# Binder design against a serine–tRNA ligase

The target is a serine–tRNA ligase from the DPANN group; the sequence used may be one domain of it.

Target sequence: MSLEDFKKNLLKIREISVDYGRLIKDKEEIGLDIKNLKAKYREAKVEREVFSEYNKKLNAVEGELAKIREKVMEICRKNNLILNDEIKNVI

Starting binder: SRREDEEEAETARARRRRLRKISAFLRLLIAILTQISQHFLQQAGNGGANAEEVRELAEEAKELLRELEEKEEELEAEIEEEELEELFN

Co-folded model of the target and the binder:
């Protein structure tokens, strides 16, 4: 592994750790918003379009999480690291 | 009310699930960083033209590893504290 490659790996790992924490928090917050909207929708207080908007936000966050999983898998592949089943479930 | 208490308990469990997920992910990054650093240092050799940059990158890796370990330990402590609080309430 070159100096440049090692430096790139350090930067990626730092970025991944920050992004992952934020994205998981965002997913939880959007999920709570959807739960609350479901309750209000049952009481005929929320338009269906607003509910669809929050589902779109959740899908976008899940898309970003998939990109993070791909980055981790790429780092592991390039460095010949073998992931066990427990680690694969985290990703 | 009982309903409000159950909703608060469910929210706390959901939060702990999130913290456990982040903690497990940090442990994965710690393992990856440790292995990459060990392989790099074995291959980089000492005394070459880039010896100072190798030492600087090694220090950066150690600092990042410490940061990840501190975050992971903080999450585990928070999870444990909340689990104990739930058991006694």
């Amino acid at each position: 592994m070159s100096l440049e490659d090692f430096k790139k790996n350090l930067l990626k790992i730092r970025e991944i750790s920050v992004d992952y924490g934020r994205l998981i928090k965002d997913k939880e917050e959007i999920g709570l918003d959807i739960k609350n909207l479901k309750a209000k929708y049952r009481e005929a207080k929320v338009e269906r379009e607003v509910f669809s908007e929050y589902n779109k936000k959740l899908n976008a966050v899940e898309g970003e999480l998939a990109k993070i999983r791909e980055k981790v898998m790429e780092i592991c592949r390039k460095n010949n690291l073998i992931l066990n089943d427990e680690i694969k479930n985290v990703i | 009310s009982r309903r409000e208490d159950e909703e608060e308990a469910e929210t706390a469990r959901a939060r702990r699930r999130r913290l456990r997920k982040i903690s497990a992910f940090l442990r994965l990054l710690i393992a990856i960083l440790t292995q990459i650093s060990q392989h790099f240092l074995q291959q980089a050799g000492n005394g070459g033209a880039n010896a100072e940059e190798v030492r600087e990158l090694a220090e950066e890796a150690k600092e990042l590893l410490r940061e990840l370990e501190e975050k992971e330990e903080e999450l585990e402590a928070e999870i444990e504290e909340e689990e104990l609080e739930e058991l006694f309430n």

No binding was measured for any design described here: the structures and the effects of every change are computed predictions.

## The target's 79–83 loop and the facing helices

The first step made two changes to the starting design, which served as the first parent, the term used here for the best design so far. H39K lay in the binder's helix 1, where His39 only grazed the target's Asn79. L68F lay in helix 2, where Leu68 made slight contact with the target's Ile13 and Ser17. The H39K/L68F variant was scored against the parent, and its predicted binding was judged better. Both changes were kept. Lys39 now hydrogen-bonded to the backbone of Asn79 and Asn80, and Phe68 packed against Ile13 and Ser17. The larger aromatic ring probably filled space that leucine had left, though the two changes were not separated.

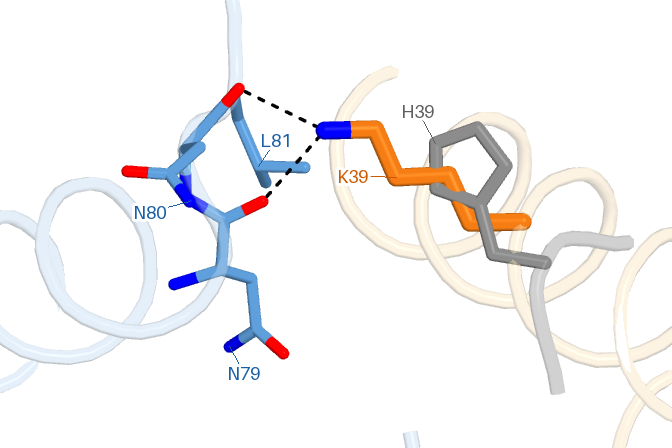
*H39K in close-up, with the old side chain gray, the new one orange and the target's Asn79, Asn80 and Leu81 blue. Throughout, dashed lines are the polar contacts of just the one model drawn; the discussion ignores those that don't recur across predictions.*

The second step combined Q35N in helix 1 with A61E in helix 2. In the parent, Gln35 packed on the target's Leu81 and hydrogen-bonded to the backbone of Ile82, while Ala61 rested on Phe6 and Leu10. In the presence of Q35N and A61E, predicted binding to the target appeared diminished, so the parent stood. Asn35 still met Leu81 but had lost the bond to Ile82, and Glu61 still lay against Phe6 and Leu10. Asparagine is shorter than glutamine, which may explain the missing bond; a charged glutamate beside two nonpolar residues may also have cost something.

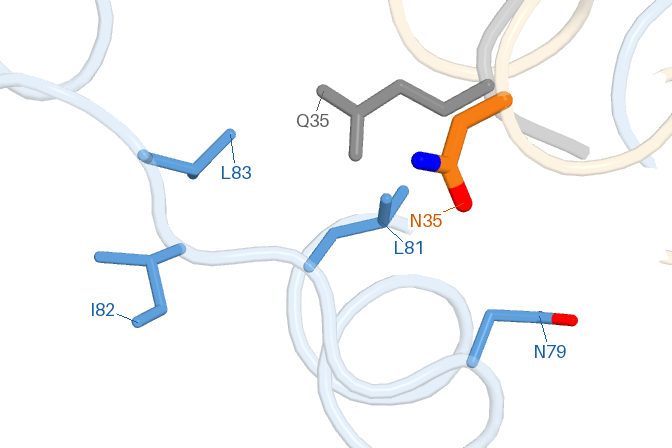
*Q35N in close-up, with the target's Asn79, Leu81, Ile82 and Leu83.*

The third step paired I36L in helix 1 with E56R in helix 2. Ile36 packed on the target's Met1, Phe6, Asn9, Asn79 and Leu81; Glu56 had no steady contact. The I36L/E56R variant showed better predicted binding, and both changes entered the parent. Leu36 kept all of those neighbors except Phe6, and Arg56 also lacked a steady partner. The contacts do not account for the gain. They show only that leucine, equally nonpolar, could serve at position 36.

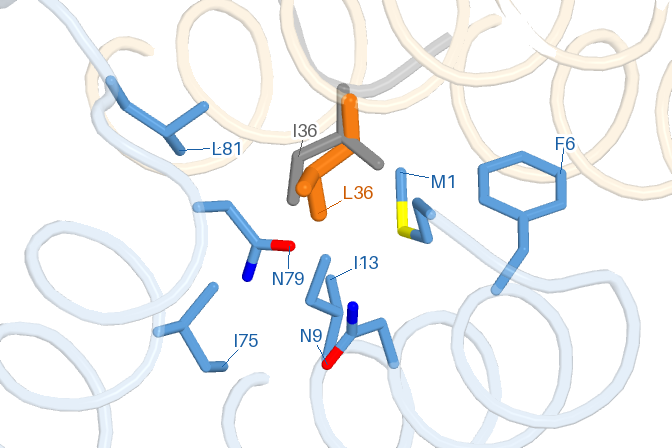
*I36L in close-up, with the target's Met1, Phe6, Asn9, Ile13, Ile75, Asn79 and Leu81.*

## The start of helix 2 and the middle of helix 1

The next step placed two aromatic residues near the start of helix 2, E53W and L57F. Glu53 packed on the target's Leu3, and Leu57 on Leu3, Phe6 and Lys7. Where E53W and L57F were made, the binder's predicted affinity slipped by a large margin, and the parent was retained. Phe57 held all three of its neighbors, but Trp53 had no steady contact, and the binder's Asn50 also came away from Leu3. The bulk of tryptophan may have disturbed this end of the helix, although L57F was never tested alone.

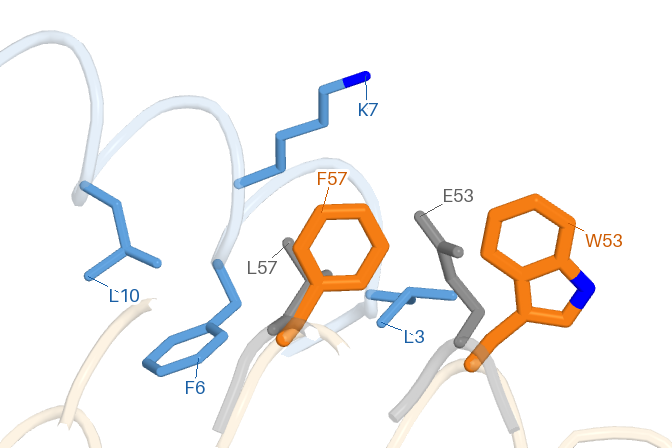
*L57F and E53W in close-up, with the target's Leu3, Phe6, Lys7 and Leu10.*

Position 53 changed again in the following step, this time as E53M, together with I32Q in helix 1. Ile32 packed on the target's Cys76 and Leu81, and Glu53 on Leu3. It was the I32Q/E53M variant whose binding was assessed here, and that predicted binding was far weaker than the parent's. The parent was unchanged. The model gave no reliable placement for the variant, so its new contacts cannot be read. Polar glutamine in place of isoleucine beside Leu81 is a plausible cause, but the pairing leaves this open.

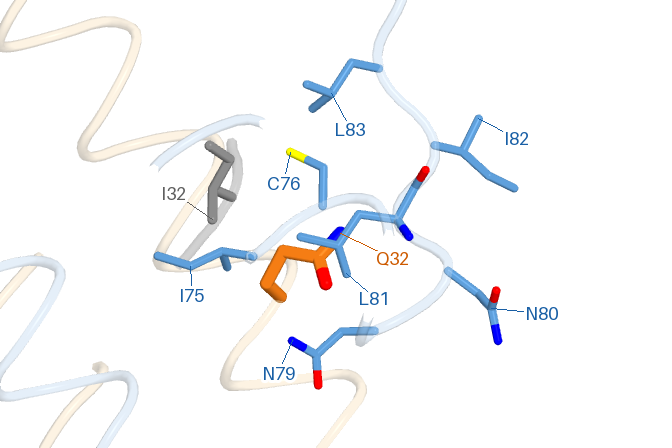
*I32Q in close-up, the variant laid onto the earlier design's pose, with the target's Ile75, Cys76, Asn79, Asn80, Leu81, Ile82 and Leu83.*

The sixth step made R18K and L29R, both in helix 1. Arg18 packed on the target's Ile24 and Glu28, and Leu29 on Ser17. Carrying R18K and L29R, the binder was predicted to bind far worse than the parent, which was kept. Here too the predicted pose was too uncertain to show what replaced the old contacts. R18K preserved the positive charge, whereas L29R introduced one in place of a nonpolar side chain, so the latter is the likelier burden; this remains an inference.

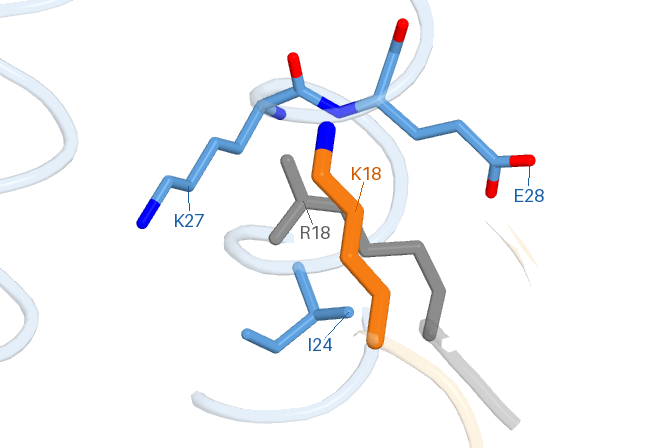
*R18K in close-up, with the target's Ile24, Lys27 and Glu28.*

## Along helix 1, from its charged start to Ile32

Position 18 returned in the next step as R18G, joined by I32L. As before, Arg18 lay against the target's Ile24 and Glu28, and Ile32 against Cys76 and Leu81. The R18G/I32L variant was scored against the parent, and its predicted binding was judged equivalent. The parent was not replaced. Gly18 only brushed Ile24 and Glu28, while Leu32 shifted its packing to Ile13 and Ile75. The binder's Lys21 formed a salt bridge with Glu28, which may have offset the loss of the arginine side chain.

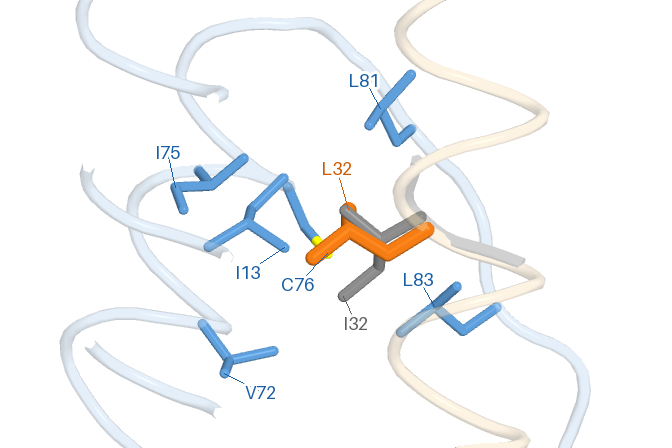
*I32L in close-up, with the target's Ile13, Val72, Ile75, Cys76, Leu81 and Leu83.*

The eighth step joined E10D and I22N in helix 1. Glu10 formed a salt bridge with the target's Lys35, and Ile22 packed on Ile24. In the presence of E10D and I22N, predicted binding appeared enhanced, and both changes were carried forward. Asp10 kept the salt bridge and also packed on Lys35. Asn22 made only light contact with Tyr20, Gly21 and Ile24. Either acid can pair with a lysine, which fits the retained bridge, but the contacts do not reveal which change brought the gain.

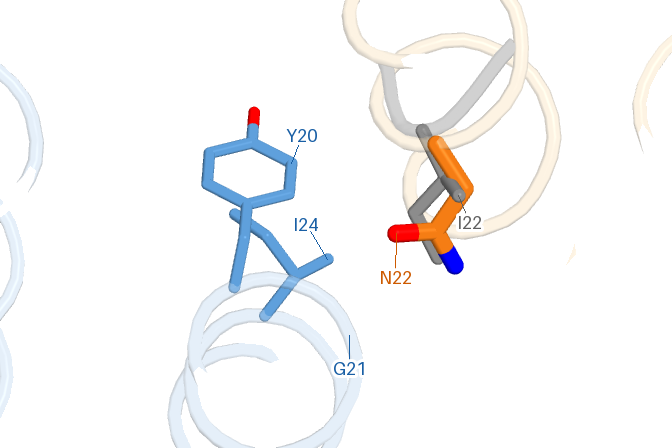
*I22N in close-up, with the target's Tyr20, Gly21 and Ile24.*

Next came I32F in helix 1 with E67Q in helix 2. Ile32 packed on the target's Cys76, Leu81 and Leu83, and Glu67 formed a salt bridge with Arg14. The I32F/E67Q variant showed far poorer predicted binding, and the parent stayed in place. No dependable pose was available for it. Glutamine is uncharged and cannot form a salt bridge with Arg14, while phenylalanine is bulkier than isoleucine; either could have contributed.

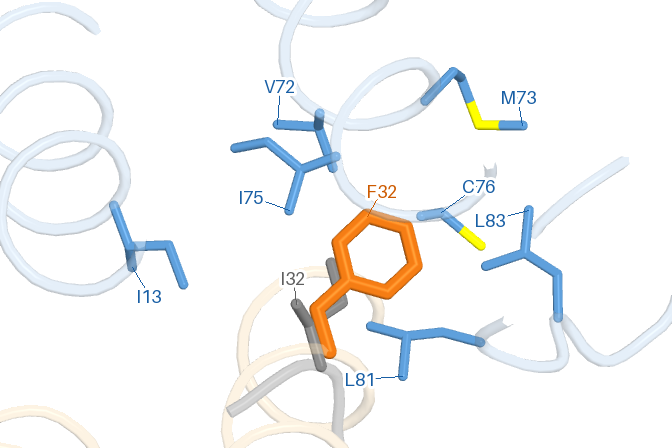
*I32F in close-up, with the target's Ile13, Val72, Met73, Ile75, Cys76, Leu81 and Leu83.*

## The helix 2 face and the polar edge

The tenth step made A61G and E72A, both in helix 2. Ala61 packed on the target's Phe6 and Leu10; Glu72 had no steady contact. Where A61G and E72A were made, the binder's predicted affinity was preserved, and the parent was left as it was. Gly61 touched only Leu10, and lightly, while Ala72 remained without a partner. Alanine and glycine differ by a single methyl group, so the loss there was probably small.

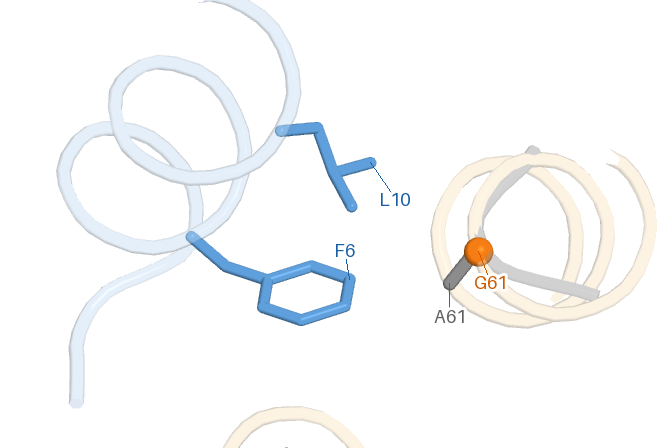
*A61G in close-up, with the target's Phe6 and Leu10.*

The following step brought asparagine into helix 1 twice, as R17N and L29N. Arg17 formed a salt bridge with the target's Glu28, and Leu29 packed on Ser17. It was the R17N/L29N variant whose binding was assessed here, and that predicted binding was weaker than the parent's, which was kept. Asn17 had no steady contact, although the binder's Arg18 took up a salt bridge with Glu28. Asn29 now lay against Ile13, where a polar side chain is probably a poor match.

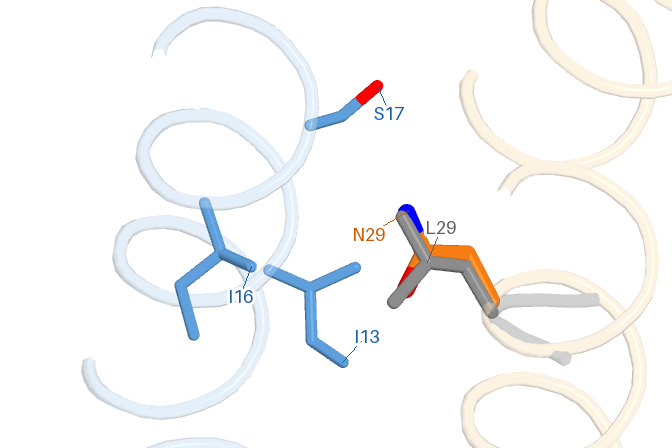
*L29N in close-up, with the target's Ile13, Ile16 and Ser17.*

The next step made E7Q near the start of helix 1 and A49D in the loop between the helices. Glu7 barely met the target's Asn36, and Ala49 had no steady contact. Carrying E7Q and A49D, the binder was predicted to bind like the parent, and neither change was adopted. Gln7 met Asn36 just as lightly, and Asp49 found no partner. With so little contact before or after, a neutral result is unsurprising.

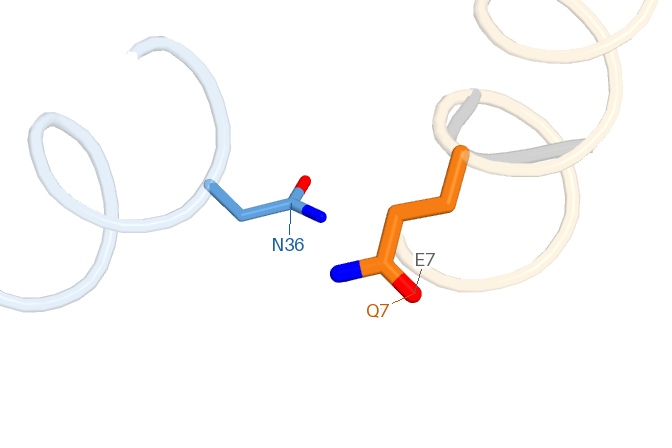
*E7Q in close-up, with the target's Asn36.*

## The packed faces of both helices

Helix 1 then received L29F and Q35D. Leu29 packed on the target's Ser17; Gln35 packed on Leu81 and Ile82 and hydrogen-bonded to the backbone of Ile82. The L29F/Q35D variant was scored against the parent, and its predicted binding was judged far worse. The parent stood. The variant's pose was not trustworthy enough to describe contacts. Aspartate is shorter than glutamine and negatively charged, so it may have failed to replace the bond at Ile82, but the larger Phe29 is also suspect.

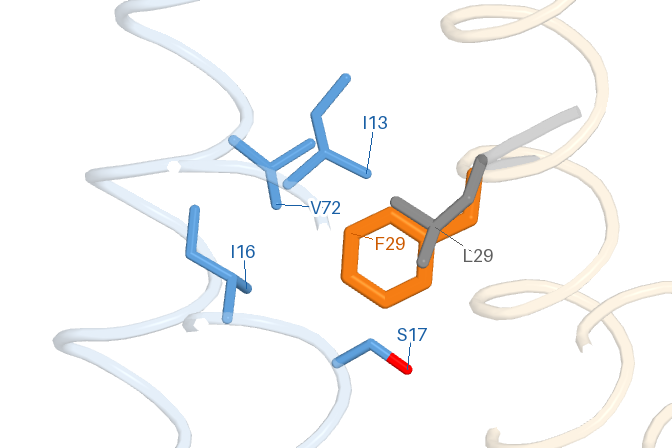
*L29F in close-up, with the target's Ile13, Ile16, Ser17 and Val72.*

The fourteenth step enlarged two helix 2 side chains, L64F and F68W. Leu64 packed on the target's Arg14, and Phe68 on Ile13 and Ser17. In the presence of L64F and F68W, predicted binding appeared strongly diminished, and the parent was retained. Phe64 still packed on Arg14, but Trp68 only grazed Ser17, and the binder's Glu53 and Leu57 both lost Leu3. Tryptophan was probably too large for the place that phenylalanine occupied.

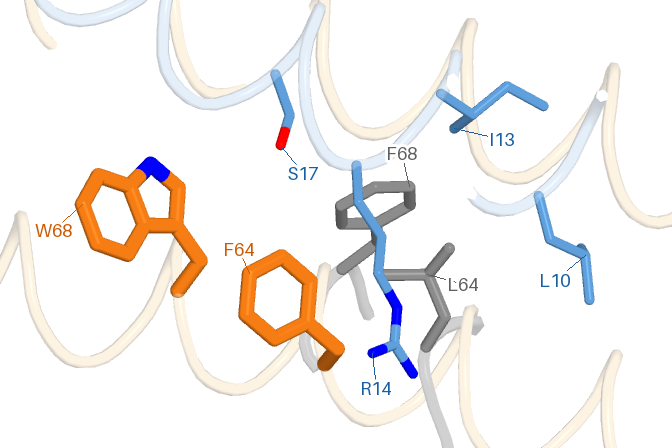
*L64F and F68W in close-up, with the target's Leu10, Ile13, Arg14 and Ser17.*

L36N in helix 1 and E60W in helix 2 followed. Leu36 packed on the target's Met1, Asn9, Asn79 and Leu81, and Glu60 made slight contact with Leu10. The L36N/E60W variant showed far poorer predicted binding, leaving the parent unchanged. Asn36 gained hydrogen bonds to Asn9 and Asn79 but no longer packed on Leu81; Trp60 packed on Leu10 and Leu11. The new polar bonds may not have repaid the lost nonpolar packing.

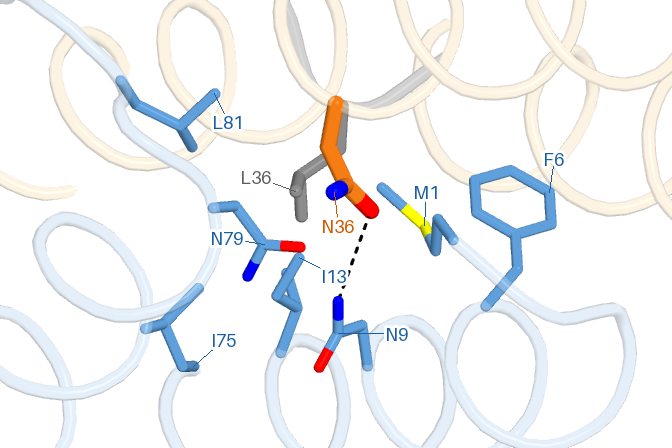
*L36N in close-up, with the target's Met1, Phe6, Asn9, Ile13, Ile75, Asn79 and Leu81.*

## Helix 1 from Phe40 back to Phe25

The next step made A14V and F40Y in helix 1. Ala14 packed on the target's Leu32, and Phe40 on Leu3 and Phe6. Where A14V and F40Y were made, the binder's predicted affinity slipped by a large margin, so the parent was kept. Val14 added contact with Glu28, and Tyr40 with Met1, while the binder's Asn50 lost Leu3. These contacts do not explain so large a drop; the added polar hydroxyl of tyrosine among nonpolar residues is one possible cost.

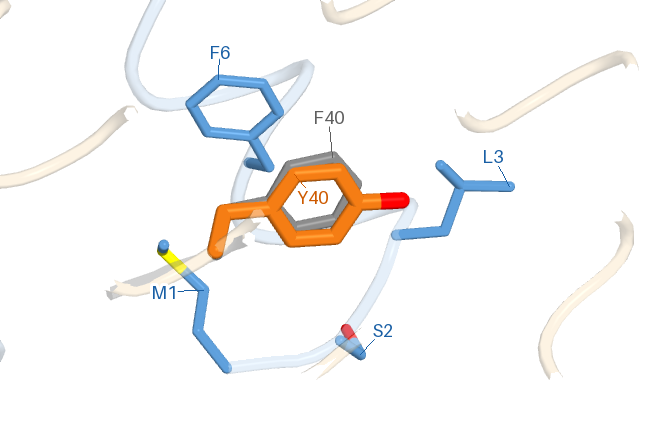
*F40Y in close-up, with the target's Met1, Ser2, Leu3 and Phe6.*

Q35D appeared again, now with E53L in helix 2. Gln35 made the same contacts with Leu81 and Ile82 as before, and Glu53 packed on Leu3. It was the Q35D/E53L variant whose binding was assessed here, and that predicted binding was far weaker than the parent's. The parent remained. Asp35 kept Leu81 but lost Ile82 entirely, while Leu53 stayed on Leu3. The shorter, charged side chain is a likely contributor, since the contacts at position 53 survived.

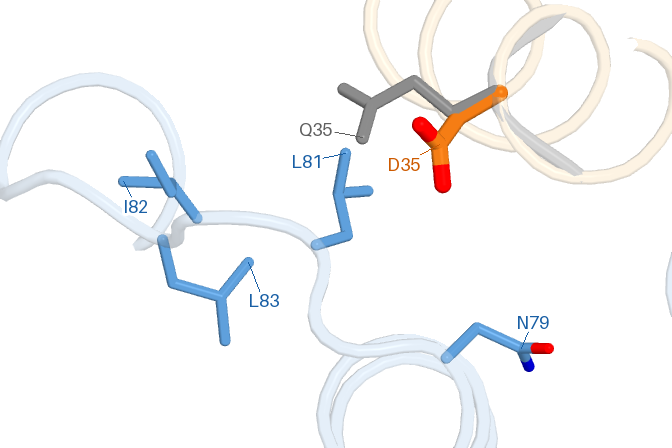
*Q35D in close-up, with the target's Asn79, Leu81, Ile82 and Leu83.*

T11I and F25I, both in helix 1, were then made together. Thr11 lightly touched the target's Leu32, and Phe25 packed on Ile16, Tyr20, Val72 and Val90. Carrying T11I and F25I, the binder was predicted to bind far worse than the parent, which was again kept. Ile25 met only Tyr20 and Leu65, and Ile11 had no steady contact. Isoleucine is smaller than phenylalanine and lacks its ring, so it probably could not span the same group of residues.

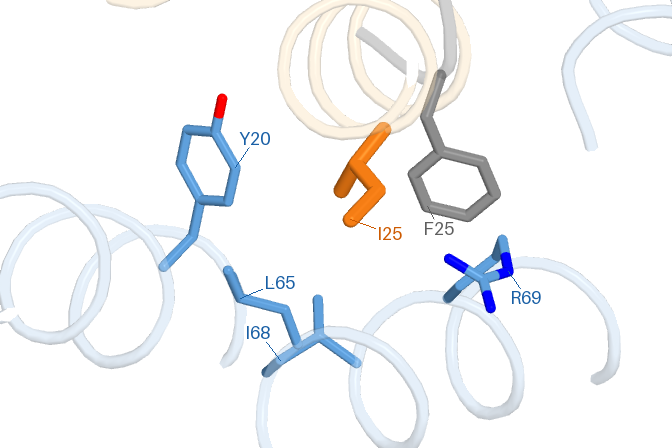
*F25I in close-up, the old binder laid onto the new pose, with the target's Tyr20, Leu65, Ile68 and Arg69.*

The overall best design was therefore the parent carrying H39K, L68F, I36L, E56R, E10D and I22N. It was predicted to bind far better than the starting design.

Final binder: SRREDEEEADTARARRRRLRKNSAFLRLLIAILTQLSQKFLQQAGNGGANAEEVRRLAEEAKELLREFEEKEEELEAEIEEEELEELFN

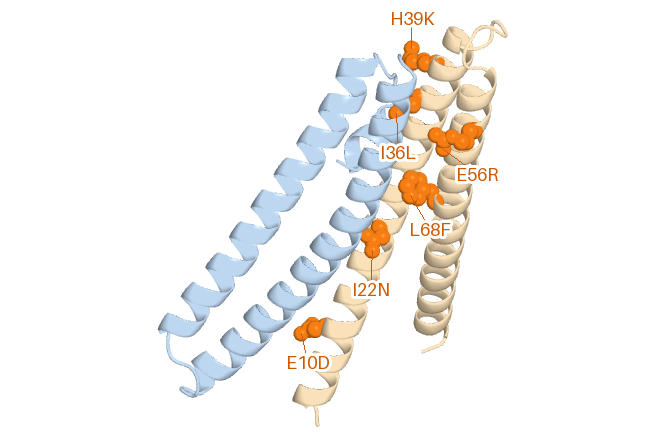
*The whole final complex, target pale blue and binder pale orange, with the side chains that differ from the start as orange spheres.*

## What this target wants from a binder

The predictions favor a nonpolar face on helix 1. Phe25 spans the target's Ile16, Tyr20, Val72 and Val90; Ile32 and Leu36 meet Leu81; Phe40 covers Leu3 and Phe6. Isoleucine or leucine appears to serve at 32 and 36, while the variants with a polar residue there fared far worse. Leucine is the best residue tried at 29, where arginine, asparagine and phenylalanine all accompanied losses. On helix 2, phenylalanine is favored at 68 over leucine or tryptophan, and a small, uncharged residue seems safest at 61.

Polar groups are favored where they have a definite partner: glutamine at 35 for the backbone of Ile82, an acid at 10 for Lys35, and probably an acid at 67 for Arg14. Glutamate is best left at 53, where tryptophan, methionine and leucine each came with a large loss. Positions 7, 49 and 72 seem to matter little.

What to avoid, on these predictions, is shortening Gln35, placing polar groups in the nonpolar face, or adding bulk where the fit is already close. Because every step joined two changes, these lessons rest on patterns across pairs and not on isolated effects.